The target is a tetratricopeptide repeat (TPR) protein from Chitinophaga, possibly a single domain of it.

Target sequence: MLNMVLELSPNDGVAYNNRGYVKYKKNDLKEALKDIERAIKYYPANSYAFRNRALIYFAMKQPDKACVDLQRAIQLGFTPMYGNEVQELLEKHCLLNGTH

Starting binder, an 86-residue minibinder: MTIEEIKEEIAGILDDEDLADEFLAAGPEDPGDIFDFLKSNKSKIKNLLKFFEKLVDVFVKAIEDSGGDEELEEEYYYYLIKFAPI

The two are predicted to dock like this:
Amino acid sequence: MLNMVLELSPNDGVAYNNRGYVKYKKNDLKEALKDIERAIKYYPANSYAFRNRALIYFAMKQPDKACVDLQRAIQLGFTPMYGNEVQELLEKHCLLNGTH
Amino acid sequence: MTIEEIKEEIAGILDDEDLADEFLAAGPEDPGDIFDFLKSNKSKIKNLLKFFEKLVDVFVKAIEDSGGDEELEEEYYYYLIKFAPI
Repeated sequence: MLNMVLELSPNDGVAYNNRGYVKYKKNDLKEALKDIERAIKYYPANSYAFRNRALIYFAMKQPDKACVDLQRAIQLGFTPMYGNEVQELLEKHCLLNGTH
Repeated sequence: MTIEEIKEEIAGILDDEDLADEFLAAGPEDPGDIFDFLKSNKSKIKNLLKFFEKLVDVFVKAIEDSGGDEELEEEYYYYLIKFAPI
């Protein structure tokens, strides 16, 4: 059987984001965070990556950091591209705008 | 989880009945064929981000059902990591 050696380009921010999300789904939160931070470094306008980091921070019990990332995802155009998930999370979990 | 069971799960998460029928009729026999079909038909997937997340769930389940087969896990992650929902 061919051994699958996973080779990521150091500059492939999309691949790092996808790996980070898979690690998040497996509850490997610290490694997921490392991958998402690399993804943001190489694709800093990726609104999905900031939404993913917010999910990781919520799971790590760091809601203040998660809420900053949710606001960043909004600023980068998450909602018109992907729908209302980030808006709903902000309203449910974040007191930064005072609308509850 | 067999490749046939994976194909059925993926057909169930495609939100276009005609696309799901095309997928099953094409008869992909391995993960590479599956991902080739999905890449070629990205424009027909209405919410690609939601589909990607459901696709991750299918393959995570398949890895768990295998008892954590390391070669299978590496193969599935290779395709998932390269699948670009954006």

The site comprises the target's N-terminal loop (M4 to L8), a helical stretch from V14 to K26, and the helical residues Y48, R51, F78, Y82 and E85. The binder meets it mainly through its fourth and fifth helices. Structures and outcomes alike are computed rather than measured, with each substitution judged from a model of the complex.

The first candidate is E71L, in binder helix 5, where the glutamate has no steady contact with the target. Versus the working design, it is predicted to bind about equally well. The leucine finds no lasting partner either, which probably explains the indifference, and E71 stays.

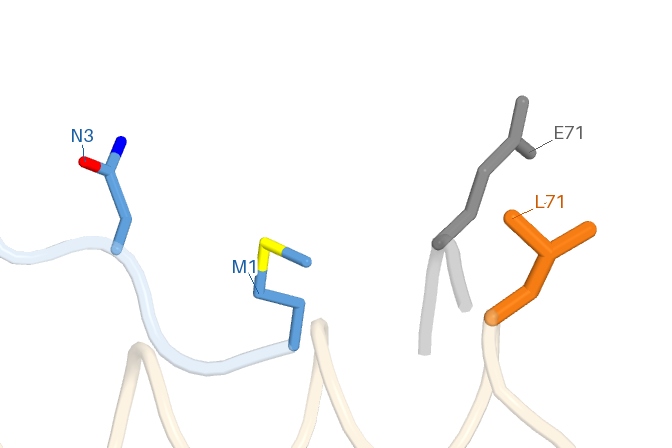
E71L near target M1 and N3, with the old side chain in gray, the new in orange and target residues in blue. Dashes in these pictures mark polar contacts in a single prediction; the description keeps to bonds found in a majority of the models.

L49Y replaces a helix 4 leucine that rests against target Y48, F78 and Y82. The modelled grip neither tightens nor loosens appreciably. The tyrosine keeps these aromatic neighbors and hydrogen-bonds to target E85, while binder I81 shifts from target L6 to V5. A ring apparently fits without net benefit, and it is not adopted.

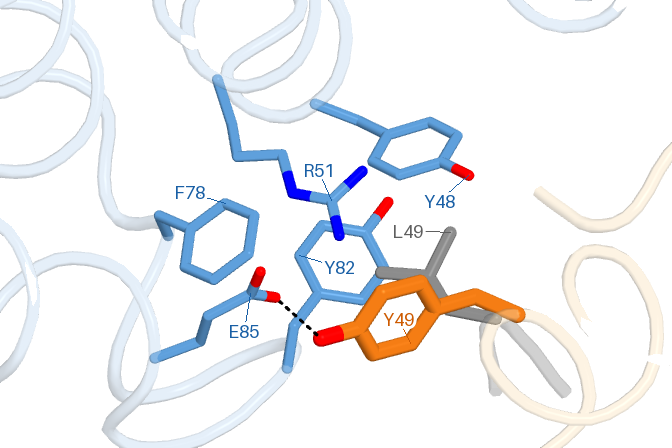
L49Y with target Y48, R51, F78, Y82 and E85.

F52M alters a helix 4 phenylalanine lying against target N18. Computationally, this binder compares unfavorably with the working design. The complex cannot be modelled reliably, so the new contacts are unknown, but flexible methionine may be a poor stand-in for a flat, rigid ring. F52 is kept.

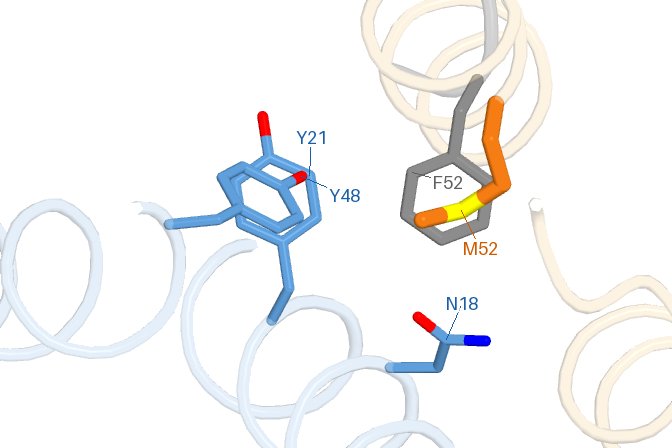
F52M with target N18, Y21 and Y48.

E53K changes a helix 4 glutamate that leans on target Y21, hydrogen-bonds to Y48 and forms a salt bridge with R51. It is predicted to bind far worse than the working design and is discarded. No dependable arrangement emerges, though a positive charge facing target R51 would plausibly turn attraction into repulsion.

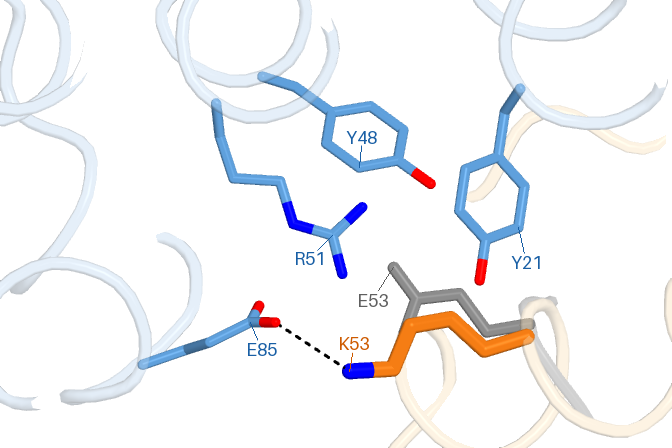
E53K with target Y21, Y48, R51 and E85.

E74L involves a helix 5 glutamate that only grazes target M4. The computed grip is essentially unchanged. The leucine settles against target M1, but a contact at the very end of the chain may be too mobile to matter. E74 remains.

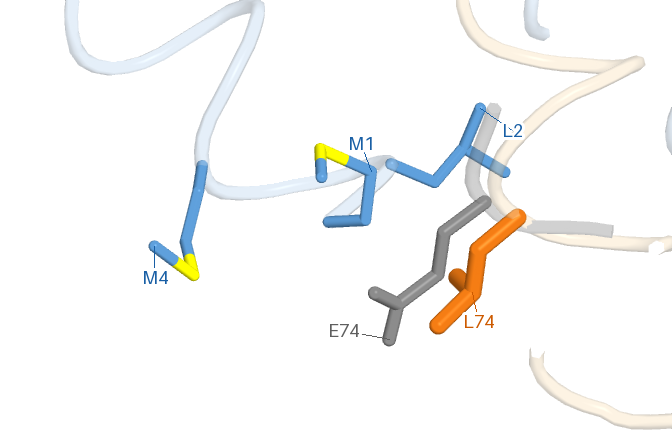
E74L with target M1, L2 and M4.

I86W enlarges the binder's last residue, a loop isoleucine touching target Y82. In the model, this candidate binds comparably to the working design. The tryptophan lies against target V14 and Y48 instead, seemingly trading one nonpolar contact for another, and is not retained.

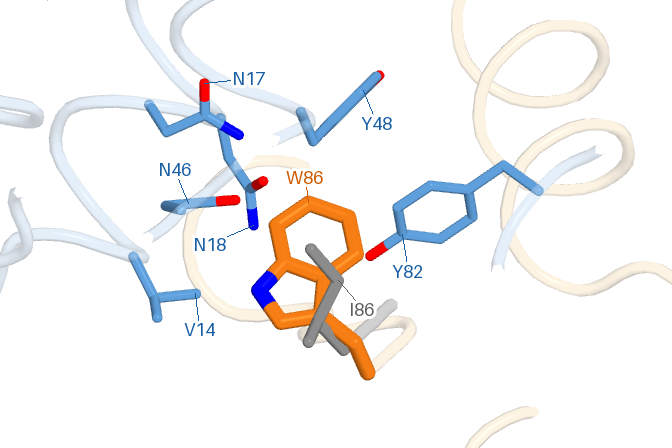
I86W with target V14, N18, Y48 and Y82.

E74N puts a shorter, neutral side chain in place of the glutamate that skims target M4. Versus the working design, predicted binding is about the same. The asparagine merely brushes target N3 and M4 and is set aside. Acidic, nonpolar and neutral polar residues all fare alike here, suggesting a peripheral position.

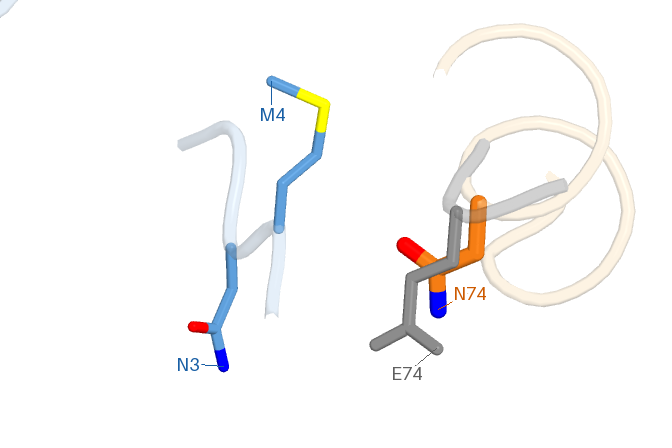
E74N with target N3 and M4.

D57R reverses the charge of a helix 4 aspartate paired with target K25. The predicted grip loosens sharply, so D57 stays. The model offers no trustworthy placement, but the likely cause is a lost salt bridge and a new positive charge beside a lysine-rich stretch of the target.

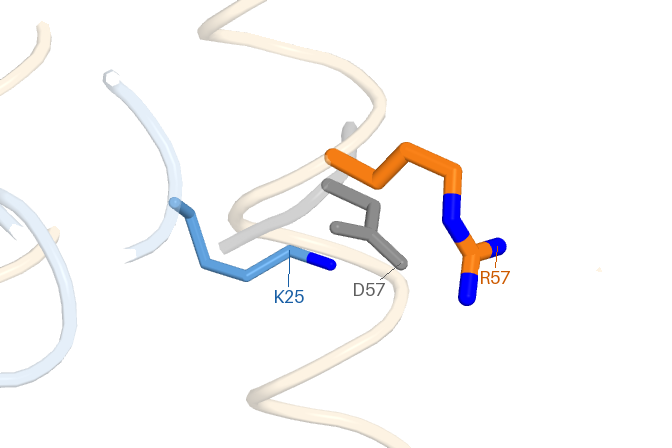
D57R with target K25.

Y77M replaces a helix 5 tyrosine that contacts target V22 and K26 and hydrogen-bonds to the latter. Computationally, this binder compares very favorably with the working design and takes its place. The methionine keeps V22, leaves K26 and reaches target R19. A slender, flexible side chain may fit between V22 and the hydrocarbon part of R19 better than a ring, outweighing the lost hydrogen bond.

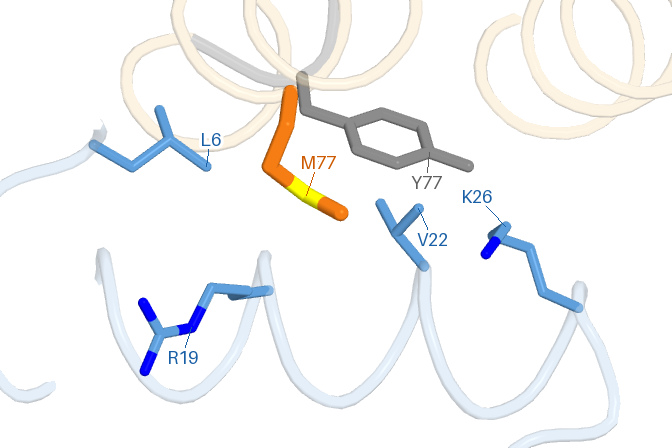
Y77M with target L6, R19, V22 and K26.

E53R, on the Y77M background, removes the glutamate that engages target Y21, Y48 and R51. It is predicted to bind far worse than the working design and is dropped. The arginine forms a salt bridge with target E85 but sits close to the like-charged R51 and loses the contacts with both tyrosines. The new pairing evidently cannot make up for these costs.

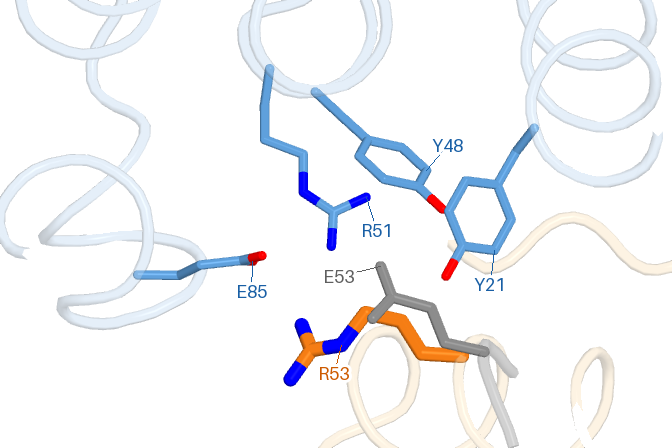
E53R with target Y21, Y48, R51 and E85.

L49R introduces a charge where the leucine now contacts target Y48 and Y82. The modelled grip tightens, and the working design becomes L49R+Y77M. The arginine still lies along both rings and adds a salt bridge to target E85, while binder E53 gains packing against target Y48. Since tyrosine's neutral hydrogen bond to E85 brought no gain, the charge pairing probably matters, despite the nearby target R51.

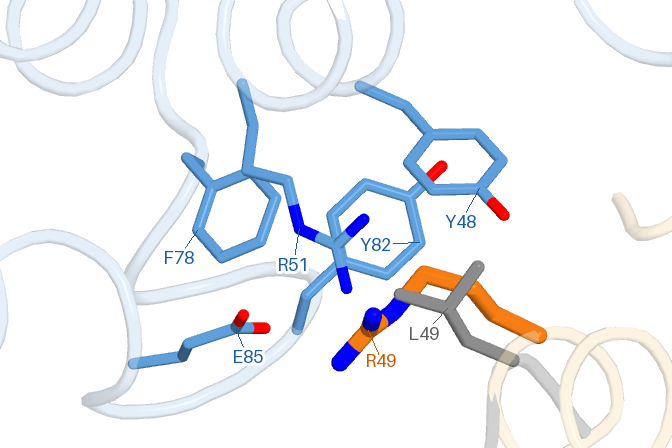
L49R with target Y48, R51, F78, Y82 and E85.

E53D shortens by one carbon the glutamate that packs against target Y21 and Y48, hydrogen-bonds to Y48 and pairs with R51. In the computation, this binder compares very unfavorably with the working design, so E53 stays. The aspartate keeps most of these contacts but no longer packs against Y48 and lies near the like-charged target E85. Elsewhere, binder V60 gains target K25 and binder I81 gains target A15. The contacts do not fully explain so large a loss, but glutamate's reach appears to matter along with its charge.

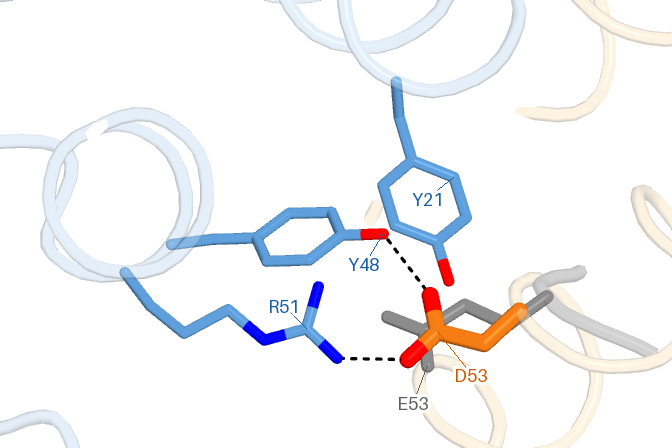
E53D with target Y21, Y48 and R51.

I81L exchanges a helix 5 isoleucine that contacts target V5, N18 and R19 and hydrogen-bonds to N18 through its backbone. Versus the working design, it is predicted to bind worse and is not kept. The leucine still touches N18 and R19 but loses V5, and the backbone hydrogen bonds from binder positions 80, 81 and 83 to N18 disappear. Moving the branch away from the backbone may unseat this end of the helix.

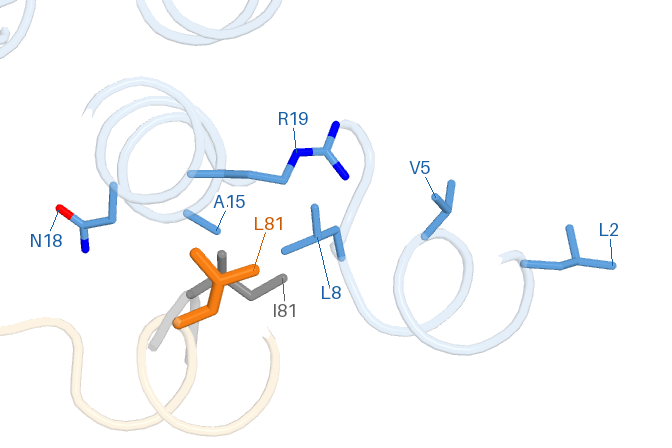
I81L with target V5, L8, A15, N18 and R19.

R49I replaces the arginine that lies on target Y48 and Y82, near R51, and pairs with E85. The predicted grip loosens, and R49 is retained. The isoleucine keeps both tyrosines, and binder M77 and I81 pick up nonpolar contacts, but the salt bridge is gone. This supports the inference that the E85 pairing gives arginine its advantage.

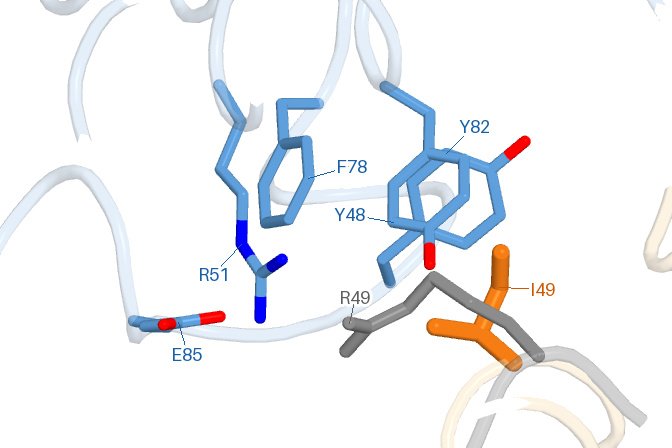
R49I with target Y48, R51, F78, Y82 and E85.

K82Y alters a binder lysine in helix 5 that makes only glancing contact with target V5. Computationally, it binds comparably to the working design and is not carried forward. The new ring rests on target L8 and binder I81 gains target A15, while binder L80 and F83 lose their backbone hydrogen bonds to target N18. These changes may roughly cancel.

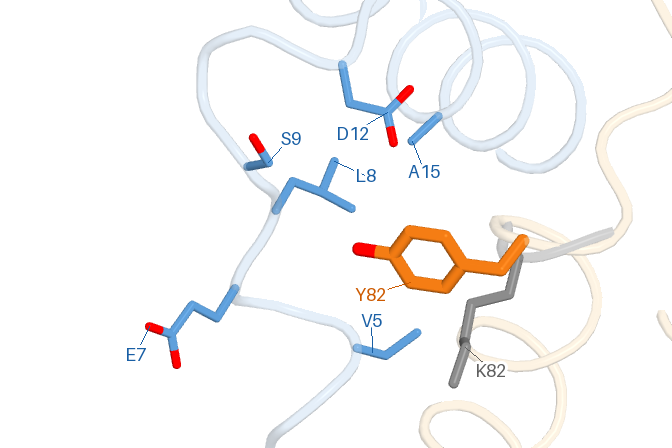
K82Y with target V5, E7, L8 and A15.

I81T puts a smaller, polar residue in place of the isoleucine that touches target V5, N18 and R19. It is predicted to bind better than the working design and is adopted. The threonine contacts target L6, L8, A15 and R19 and keeps its backbone hydrogen bond to N18, although those from binder L80 and F83 are lost. Binder Y78 gains target M4 and L6, and binder F52 gains target Y21. Unlike leucine, threonine preserves isoleucine's branching next to the backbone, and its smaller size may let the target's N-terminal loop settle closer.

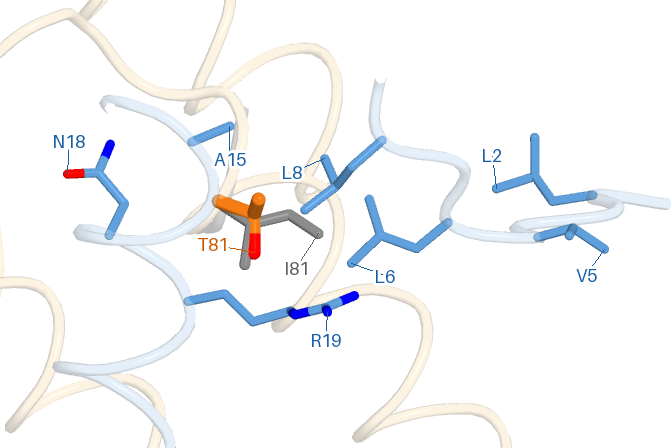
I81T with target V5, L6, L8, A15, N18 and R19.

The best design overall is L49R+Y77M+I81T. It has a confidently modelled interface and is predicted to bind far better than the starting binder.

Final sequence: MTIEEIKEEIAGILDDEDLADEFLAAGPEDPGDIFDFLKSNKSKIKNLRKFFEKLVDVFVKAIEDSGGDEELEEEYMYYLTKFAPI

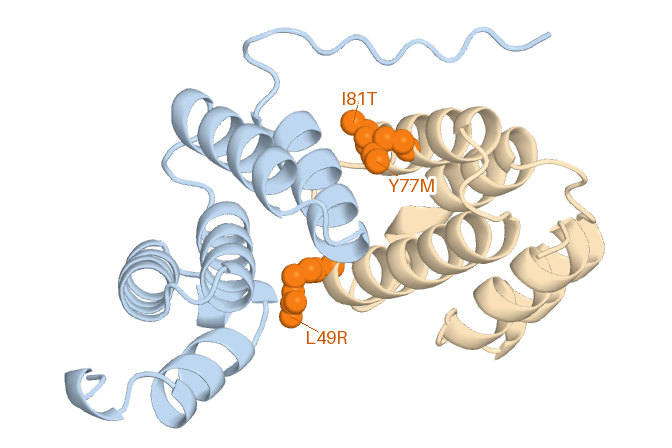
The final complex, with the target in pale blue, the binder in pale orange and side chains that differ from the start as orange spheres.

For this target, the predictions favor a binder whose helix 4 matches the charges opposite it. That means glutamate at 53 for target R51 and Y48, aspartate at 57 for target K25, and arginine at 49 to lie along target Y48 and Y82 and reach E85. They also favor keeping phenylalanine at 52, against target N18 and Y21. In helix 5, fit appears to count for more than bulk, with methionine preferred at 77 against target R19 and V22, and small, branched threonine at 81 among target L6, L8, A15 and R19.

The predictions disfavor a positive charge at binder position 53 or 57, a shorter acid at 53, methionine at 52, leucine at 81 and a purely nonpolar replacement for R49. The substitutions tried at binder positions 71, 74, 82 and 86 leave computed binding about the same, even when they add nonpolar contacts at the edge of the site.